# Shaping a nanobody to the surface of a rhodanese domain

The surface covered by this nanobody combined aliphatic side chains, tryptophans and accessible backbone, spread over a strand, loops and short helical stretches. It belonged to a rhodanese domain-containing protein from Undibacterium. All structures and outcomes described here came from computation, and none was tested experimentally.

Target sequence: MEHMNQTEQTEQTKQIVSVAEFMRELSSANPPAVIDVRRRPAFEADSLQVVGAVWLDPEQVTNWAPALTQQQNVVVYCIKGHEVGINCASALNEAGIAARYLEGGLEAYKQAGGMLARRAG

Starting nanobody: QVQLVESGGGVVQTGDSLMLSCTVSGHISNNNAVGWFRQTPRKQREFVAAILPTIGLVIYGNSVKGRFTVSRDNAKNMVYLRMNSLKPEDTAVYFCAVIRFDSSPDPKESDVDYWGQGTQVTVSS

In silico complex, binder last:
């Protein structure tokens, strides 16, 4: 009982990640897969992304979350780390994919000096 | 610029397996999927399968779901299509493609930025 609850608690405890921890993980040997879940207008208005990020439309999360079958560690982010990131992380966890959302979103990441890439094309 | 070279096509029997390979040269966007379309005479190209290499997201067309597997070898810049339980209906020219992925589960020909030259797969009865 305690062992099974510890596994569930560990996954819930990992649902949020601070910018500082996230930046350390991006530099690690096994970085998380990073998903930009800004709504389409916000994504299109700002071509900068967390380095290595892939944009997935949060309006389509029920379609793409189950398709991430090969991922074991996902961080999603939106602009400010509010409802969109939380909902996408929840959808991923419901699909059996360990996911966290970035506290403070892209805004906090930029202010902390995190490495960015400009979207090609 | 991006170049795609397919290999592994051929003639096989119904029920056989076959693996196609696509070598991707050049830089692609993190939001590009790499995958496969196929074309029979007098029809438009049909989406088969794709993978988003950066995050491992896989998408399959309905007609191949459960029979085909797409994968990537990042060290070789290759994408593979393993085709199991082949049917005569799978006979087609298979094209590797770099696809602008916008989270739609049904990529279209109009979403493709780069095509390979195609490789023929023929499945005999």
């Amino acid at each position: 009982m305690e062992h099974m609850n510890q596994t569930e608690q560990t996954e819930q405890t990992k649902q949020i990640v601070s910018v500082a921890e996230f930046m350390r993980e991006l530099s690690s040997a096994n970085p998380p897969a990073v998903i930009d879940v800004r709504r389409r207008p916000a994504f299109e208005a700002d071509s900068l992304q967390v380095v290595g990020a892939v944009w997935l439309d949060p309006e389509q999360v029920t379609n793409w979350a189950p398709a991430l079958t090969q991922q074991q560690n996902v961080v999603v982010y939106c602009i400010k780390g509010h409802e969109v990131g939380i909902n996408c992380a929840s959808a991923l966890n419901e699909a059996g994919i360990a996911a966290r959302y970035l506290e403070g979103g892209l805004e906090a990441y930029k202010q902390a000096g995190g490495m960015l890439a400009r979207r090609a094309g | 610029q991006v170049q795609l070279v397919e290999s592994g096509g051929g003639v096989v029997q119904t029920g056989d397996s076959l693996m196609l390979s696509c070598t991707v040269s050049g830089h692609i966007s993190n939001n590009n999927a790499v995958g496969w379309f196929r074309q029979t005479p007098r029809k438009q190209r049909e989406f088969v399968a794709a993978i988003l290499p950066t995050i491992g997201l896989v998408i399959y067309g309905n007609s191949v779901k459960g029979r085909f597997t797409v994968s990537r070898d990042n060290a070789k810049n290759m994408v593979y299509l393993r085709m199991n339980s082949l049917k005569p209906e799978d006979t087609a020219v298979y094209f590797c493609a770099v696809i602008r992925f916008d989270s739609s589960p049904d990529p279209k020909e109009s979403d493709v930025d780069y095509w390979g030259q195609g490789t023929q797969v023929t499945v005999s009865s």

Numbering runs sequentially along each chain, without an antibody scheme. Target residues are labelled as such, and all others are the binder's. Each design was compared with the parent sequence, meaning the best one up to that point.

At the start, I55 and L57 in CDR2 rested on a hydrophobic patch around target L56 and L68. CDR1 hydrogen-bonded to the backbone of target A53 and W55, while CDR3 reached target R40, L56, D57 and Q60.

## Design 1: I51N

I51, in CDR2, only grazed target Q70. According to the prediction, the I51N variant bound worse than the parent sequence.

N51 made no lasting contact. So small a change at the interface hardly explained the result, but isoleucine may have supported the loop from within.

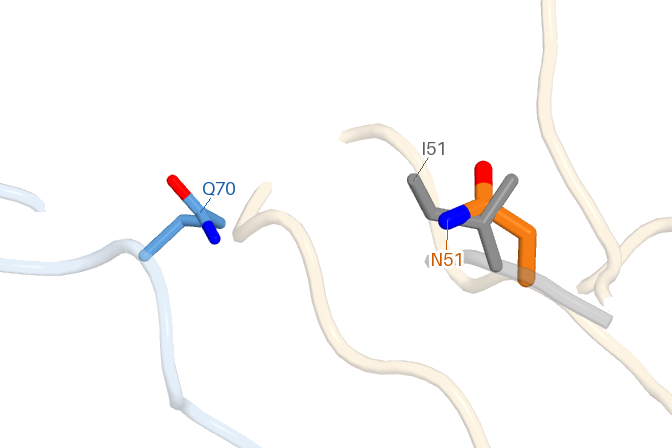
I51N near target Q70, with the old side chain gray, the new one orange and target residues blue. The close-ups each come from a single predicted structure, whose polar contacts are dashed; the text follows the consensus of the predictions, so the two can differ.

## Design 2: S29G, N30S, S103I and P105G

In CDR1, S29 was free of the target and N30 hydrogen-bonded to the backbone of target A53. In CDR3, S103 bonded to the backbone of target D57, and P105 brushed target N63. Modelling placed this design below the parent sequence.

Both hydrogen bonds disappeared, and neither glycine engaged the target. I103 lay against target Q60, N63 and W64, but its side chain could not donate a hydrogen bond. The new packing probably failed to repay the lost polar contacts.

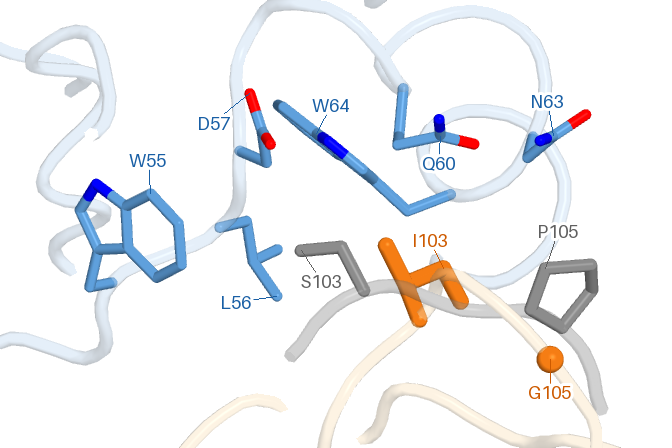
S103I and P105G with target D57, Q60, N63 and W64.

## Design 3: L52M

L52, in CDR2, lightly touched target V54 and L56. Predicted binding of the L52M variant was about on par with that of the parent sequence, which was kept.

Methionine packed against target V54, but exchanging one hydrophobic side chain for another at this marginal contact apparently added little.

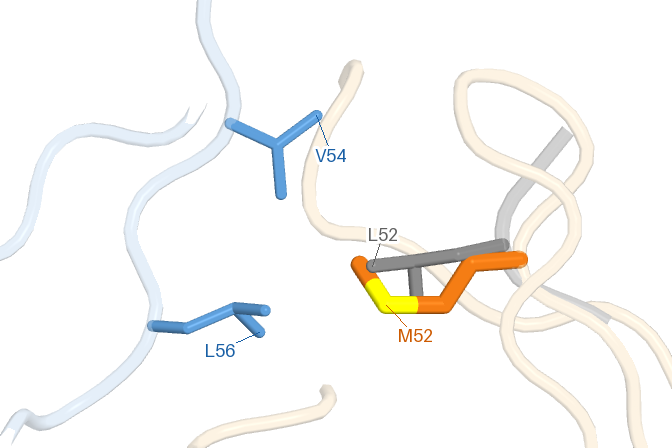
L52M beside target V54 and L56.

## Design 4: N30S, I51V, L52P and L57R

N30 bonded to the backbone of target A53, I51 and L52 made glancing contacts, and L57 rested on target L56, A67 and L68. With these substitutions, the modelled association deteriorated sharply.

No reliable binding arrangement emerged. Arginine would bring charge onto a hydrophobic patch and proline could distort CDR2, although neither was tested alone.

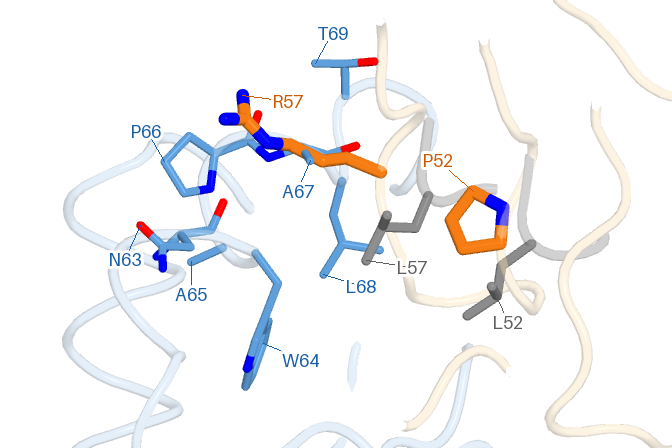
L57R and L52P, superimposed on the parent pose, near target W64, A67 and L68.

## Design 5: T54F

T54, in CDR2, packed against target V54. With T54F, binding was expected to stay roughly level with the parent sequence, so threonine remained.

The larger ring only skimmed target V54, suggesting that no pocket was available to reward the extra bulk.

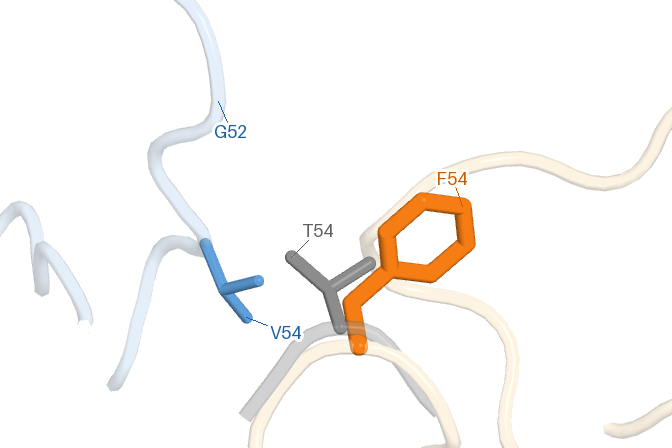
T54F near target G52 and V54.

## Design 6: I51P, I55L, L57R and D102Y

I51 grazed target Q70, while I55 and L57 covered the hydrophobic patch. D102, in CDR3, formed a salt bridge with target R40. For this combination, predicted binding was much lower.

The model could not settle on a complex. As in design 4, CDR2 had received a proline and an arginine, and here the salt-bridging carboxylate was removed too. The individual effects could not be separated.

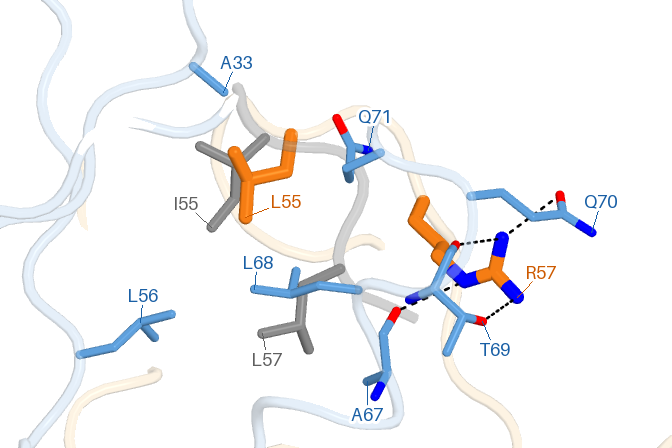
I55L and L57R with target A33, L56, A67 and L68.

## Design 7: S103N

S103 hydrogen-bonded to the backbone of target D57 and packed against target D57 and Q60. According to the prediction, the S103N variant bound better, and it became the parent sequence.

N103 bonded to the backbone of both target W55 and D57 and packed against target W55 and L56. An amide can both donate and accept hydrogen bonds, which probably suited this exposed backbone. The gain came even though N30 and N31 lost their bonds to target A53 and W55.

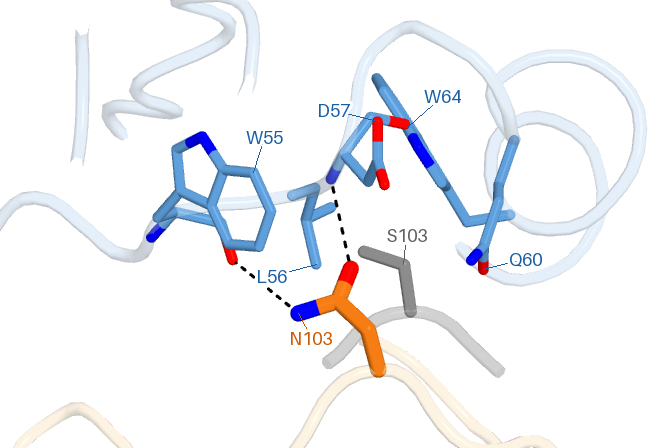
S103N with target W55, L56, D57 and Q60.

## Design 8: L57M, V58T, P105F and P107L

L57 now lay on target W64, A67 and L68, and V58 paired backbone to backbone with target A67. Neither CDR3 proline had a steady contact. Modelling placed this design above the parent sequence, and all four substitutions were carried forward.

Flexible M57 reached target L56 as well. T58 kept the backbone pairing and added a hydrogen bond to the backbone of target A67. F105 settled against target W64, while L107 stayed clear. Broader hydrophobic coverage plausibly helped, but no single substitution could be credited.

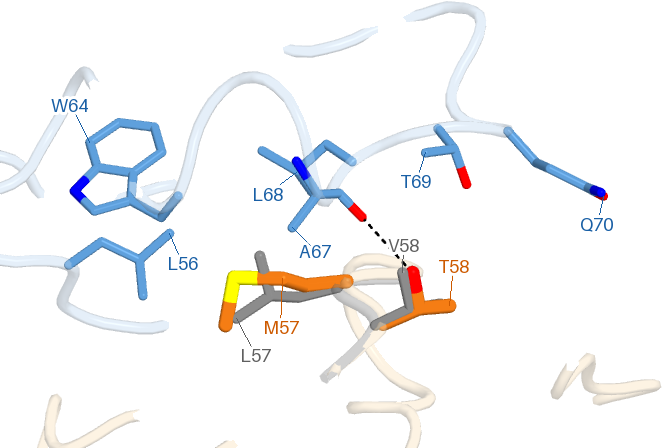
L57M and V58T with target L56, W64, A67 and L68.

## Design 9: G56I

G56, in CDR2, lay lightly against target residues A67 to T69 and Q71. Predicted binding of the G56I variant was weaker than that of the parent sequence.

I56 packed against target Q70 and Q71, and its backbone bonded to the latter. However, T54 lost its packing on target V54, I55 left target A33, and T58 lost its added bond. A side chain here may have displaced the loop, at a cost that new contacts did not cover.

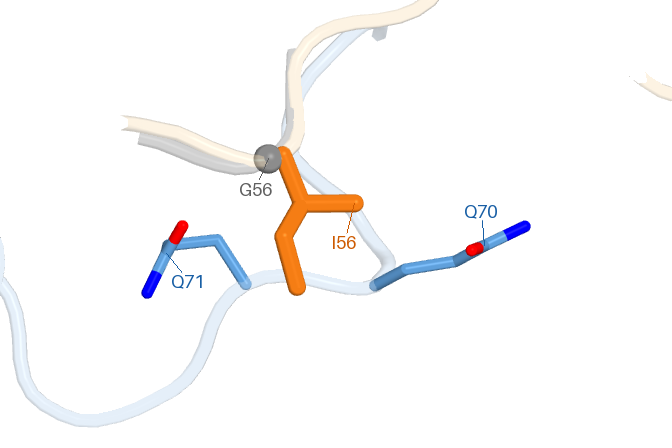
G56I beside target Q70 and Q71.

## Design 10: N31Q, A33L, L52N and I55L

In CDR1, N31 brushed target V54 and W55, and A33 made no steady contact. L52 grazed target V54, while I55 packed against target A33, V54 and L68. With these substitutions, the modelled association improved, giving a new parent sequence.

The longer Q31 packed against target W55 and regained a bond to its backbone. L55 exchanged target A33 for target I35 and L56, retaining its other packing and its backbone bond to target Q71. L33 and N52 had little or no contact. Better reach at 31 and fit at 55 were plausible causes, though neither was isolated.

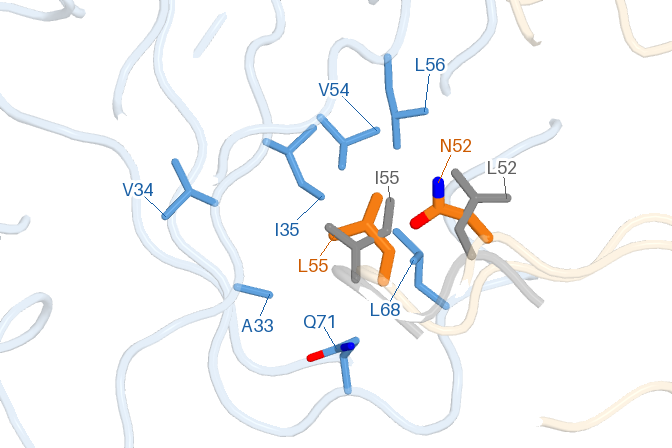
I55L and L52N with target A33, I35, V54, L56 and L68.

## Design 11: N32Y, L55I, N103G and F105L

N32, in CDR1, had no steady contact, and L55 occupied the hydrophobic patch. N103 bonded to target W55 and D57, and F105 covered target Q60, N63 and W64. Binding of this variant was expected to fall far below that of the parent sequence.

Y32 found no partner, and I55 lost target I35 and L56. G103 made neither hydrogen bond, and L105 retained only target N63. Weakening CDR2 and CDR3 contacts together probably accounted for the drop.

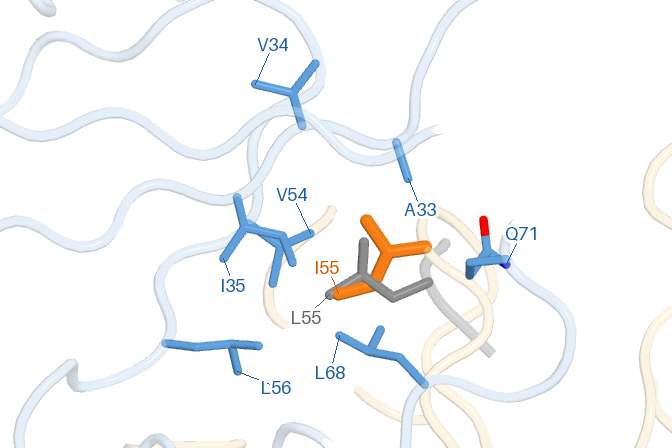
L55I with target A33, I35, V54, L56 and L68.

## Design 12: L55F, G56N, N103D and F105R

L55 and G56 sat at the hydrophobic patch and its edge, N103 held the target backbone, and F105 lay against target W64. For this set, predicted binding was far lower.

No dependable complex was obtained. Phenylalanine may have crowded the patch, and aspartate would lack the amide's donor while bringing negative charge near target D57. Both explanations remained conjecture.

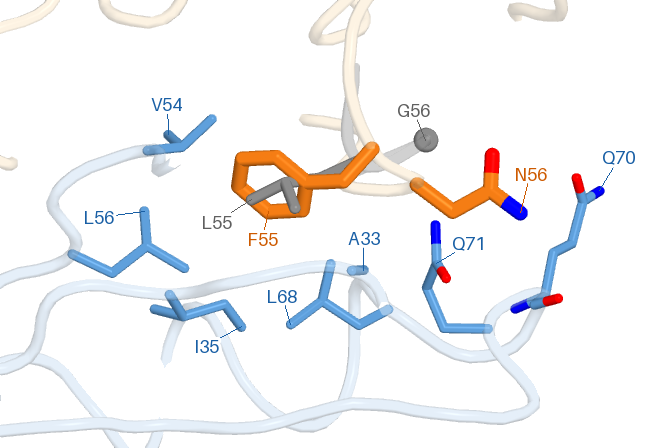
L55F and G56N, superimposed on the parent pose, near target I35, L56, L68 and Q71.

## Design 13: G56S, T58D, N103S and F105Y

G56 grazed target A67 and Q71, T58 paired with the backbone of target A67, N103 bridged target W55 and D57, and F105 packed against the helix bearing target W64. According to the prediction, this variant bound much worse than the parent sequence.

S56 gained target Q70 and Q71, but D58 lost contact and L55 slipped off target L56. S103 kept only the bond to target D57, and Y105 merely skimmed the helix. These losses apparently outweighed a restored salt bridge between D102 and target R40.

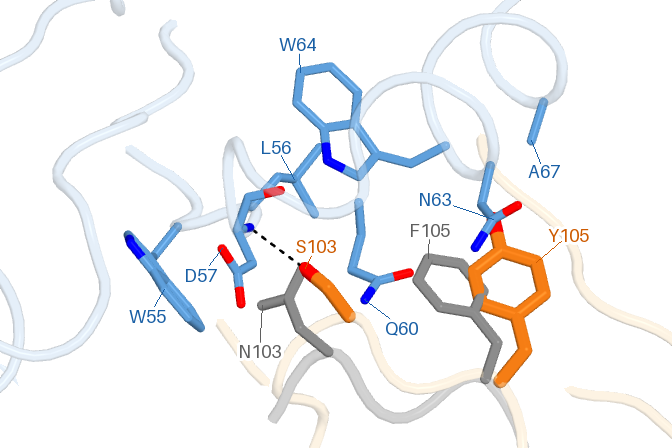
N103S and F105Y with target W55, D57, Q60, N63 and W64.

## Design 14: N30S, N52L, M57L and N103G

N30 and N52 brushed target V54, M57 spanned target L56, W64, A67 and L68, and N103 bonded to the target backbone. Modelling placed this design far below the parent sequence.

S30 and L52 remained peripheral. L57 missed target L56, G103 lost both hydrogen bonds, and T58 no longer paired with target A67. As in design 11, removing the amide at 103 was a likely contributor.

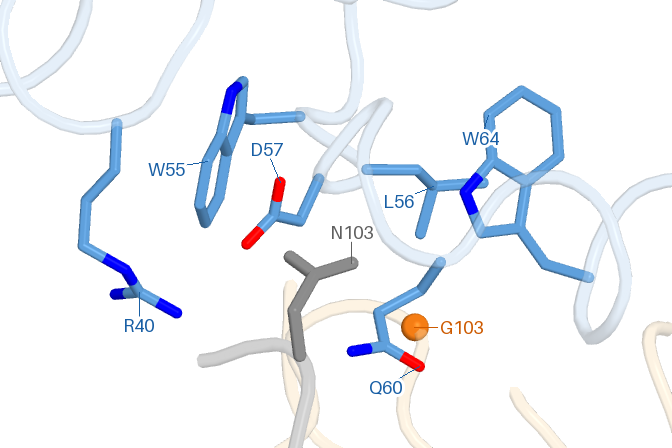
N103G with target W55, L56, D57 and Q60.

## Design 15: N30Y, Q31F, D102E and N103A

N30 grazed target residues G52 to V54, and the backbone of D102 bonded to target R40. Q31 and N103 both bonded to the backbone of target W55. Predicted binding of this variant was much weaker than that of the parent sequence.

The binder could not be placed with confidence. Phenylalanine and alanine lack side-chain hydrogen-bonding groups, so the target backbone may have lost two partners at once.

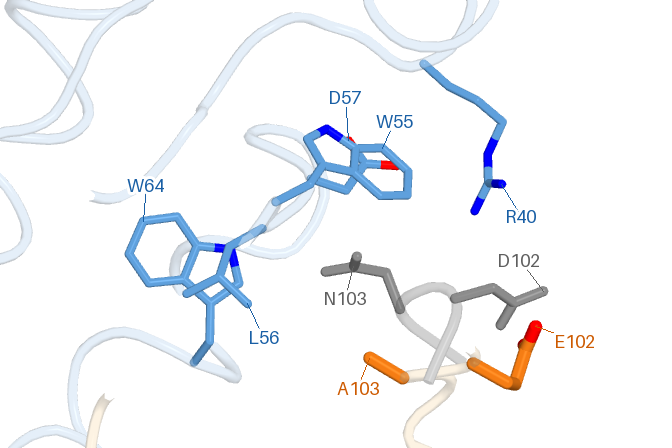
N103A and D102E, superimposed on the parent pose, near target R40, W55 and D57.

## Design 16: L55I, G56S, F101V and D102E

L55 packed against target I35, V54, L56 and L68, with G56 at the edge of that patch. In CDR3, F101 brushed target L56 and D102 bonded to target R40. With these substitutions, the modelled association deteriorated greatly.

S56, V101 and E102 roughly preserved the old contacts. I55, however, lost target I35, L56 and the bond to target Q71, and N103 exchanged its bond to target W55 for one to target R40. Isoleucine branches closer to the backbone than leucine and may have fitted less well, though other substitutions accompanied it.

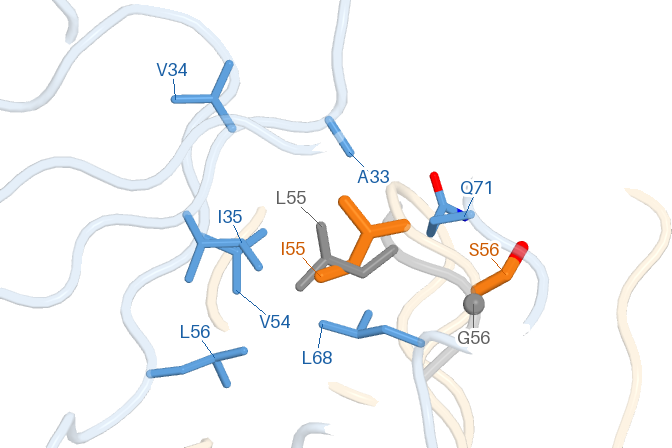
L55I and G56S with target A33, I35, V54, L56 and Q71.

## The best design and what this target wants

Design 10 was the best overall, with a confidently modelled interface and predicted binding far better than at the start. It carried N31Q, A33L, L52N, I55L, L57M, V58T, S103N, P105F and P107L.

Final sequence: QVQLVESGGGVVQTGDSLMLSCTVSGHISNQNLVGWFRQTPRKQREFVAAINPTLGMTIYGNSVKGRFTVSRDNAKNMVYLRMNSLKPEDTAVYFCAVIRFDNSFDLKESDVDYWGQGTQVTVSS

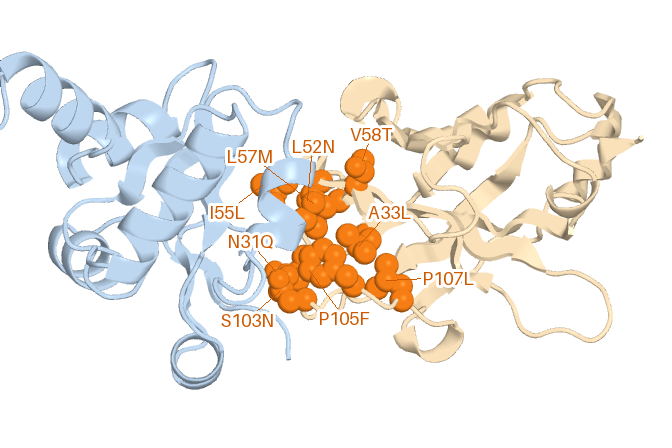
The final complex, with the target pale blue, the binder pale orange and side chains that differ from the start as orange spheres.

The predictions favored hydrophobic coverage flanked by hydrogen bonds to the target backbone. The clearest preference, supported by a single substitution, was asparagine at 103, bridging target W55 and D57. Evidence from combined substitutions favored leucine at 55 and methionine at 57 on the patch around target L56 and L68, phenylalanine at 105 against target W64, glutamine at 31 beside target W55, and threonine at 58 along target A67.

Extra bulk at 54 and methionine at 52 brought no predicted gain, while asparagine at 51 and isoleucine at 56 were each disfavored alone. With less certainty, the predictions argued against prolines at 51 or 52, charge at 57 or 58, and any replacement of the amide at 103.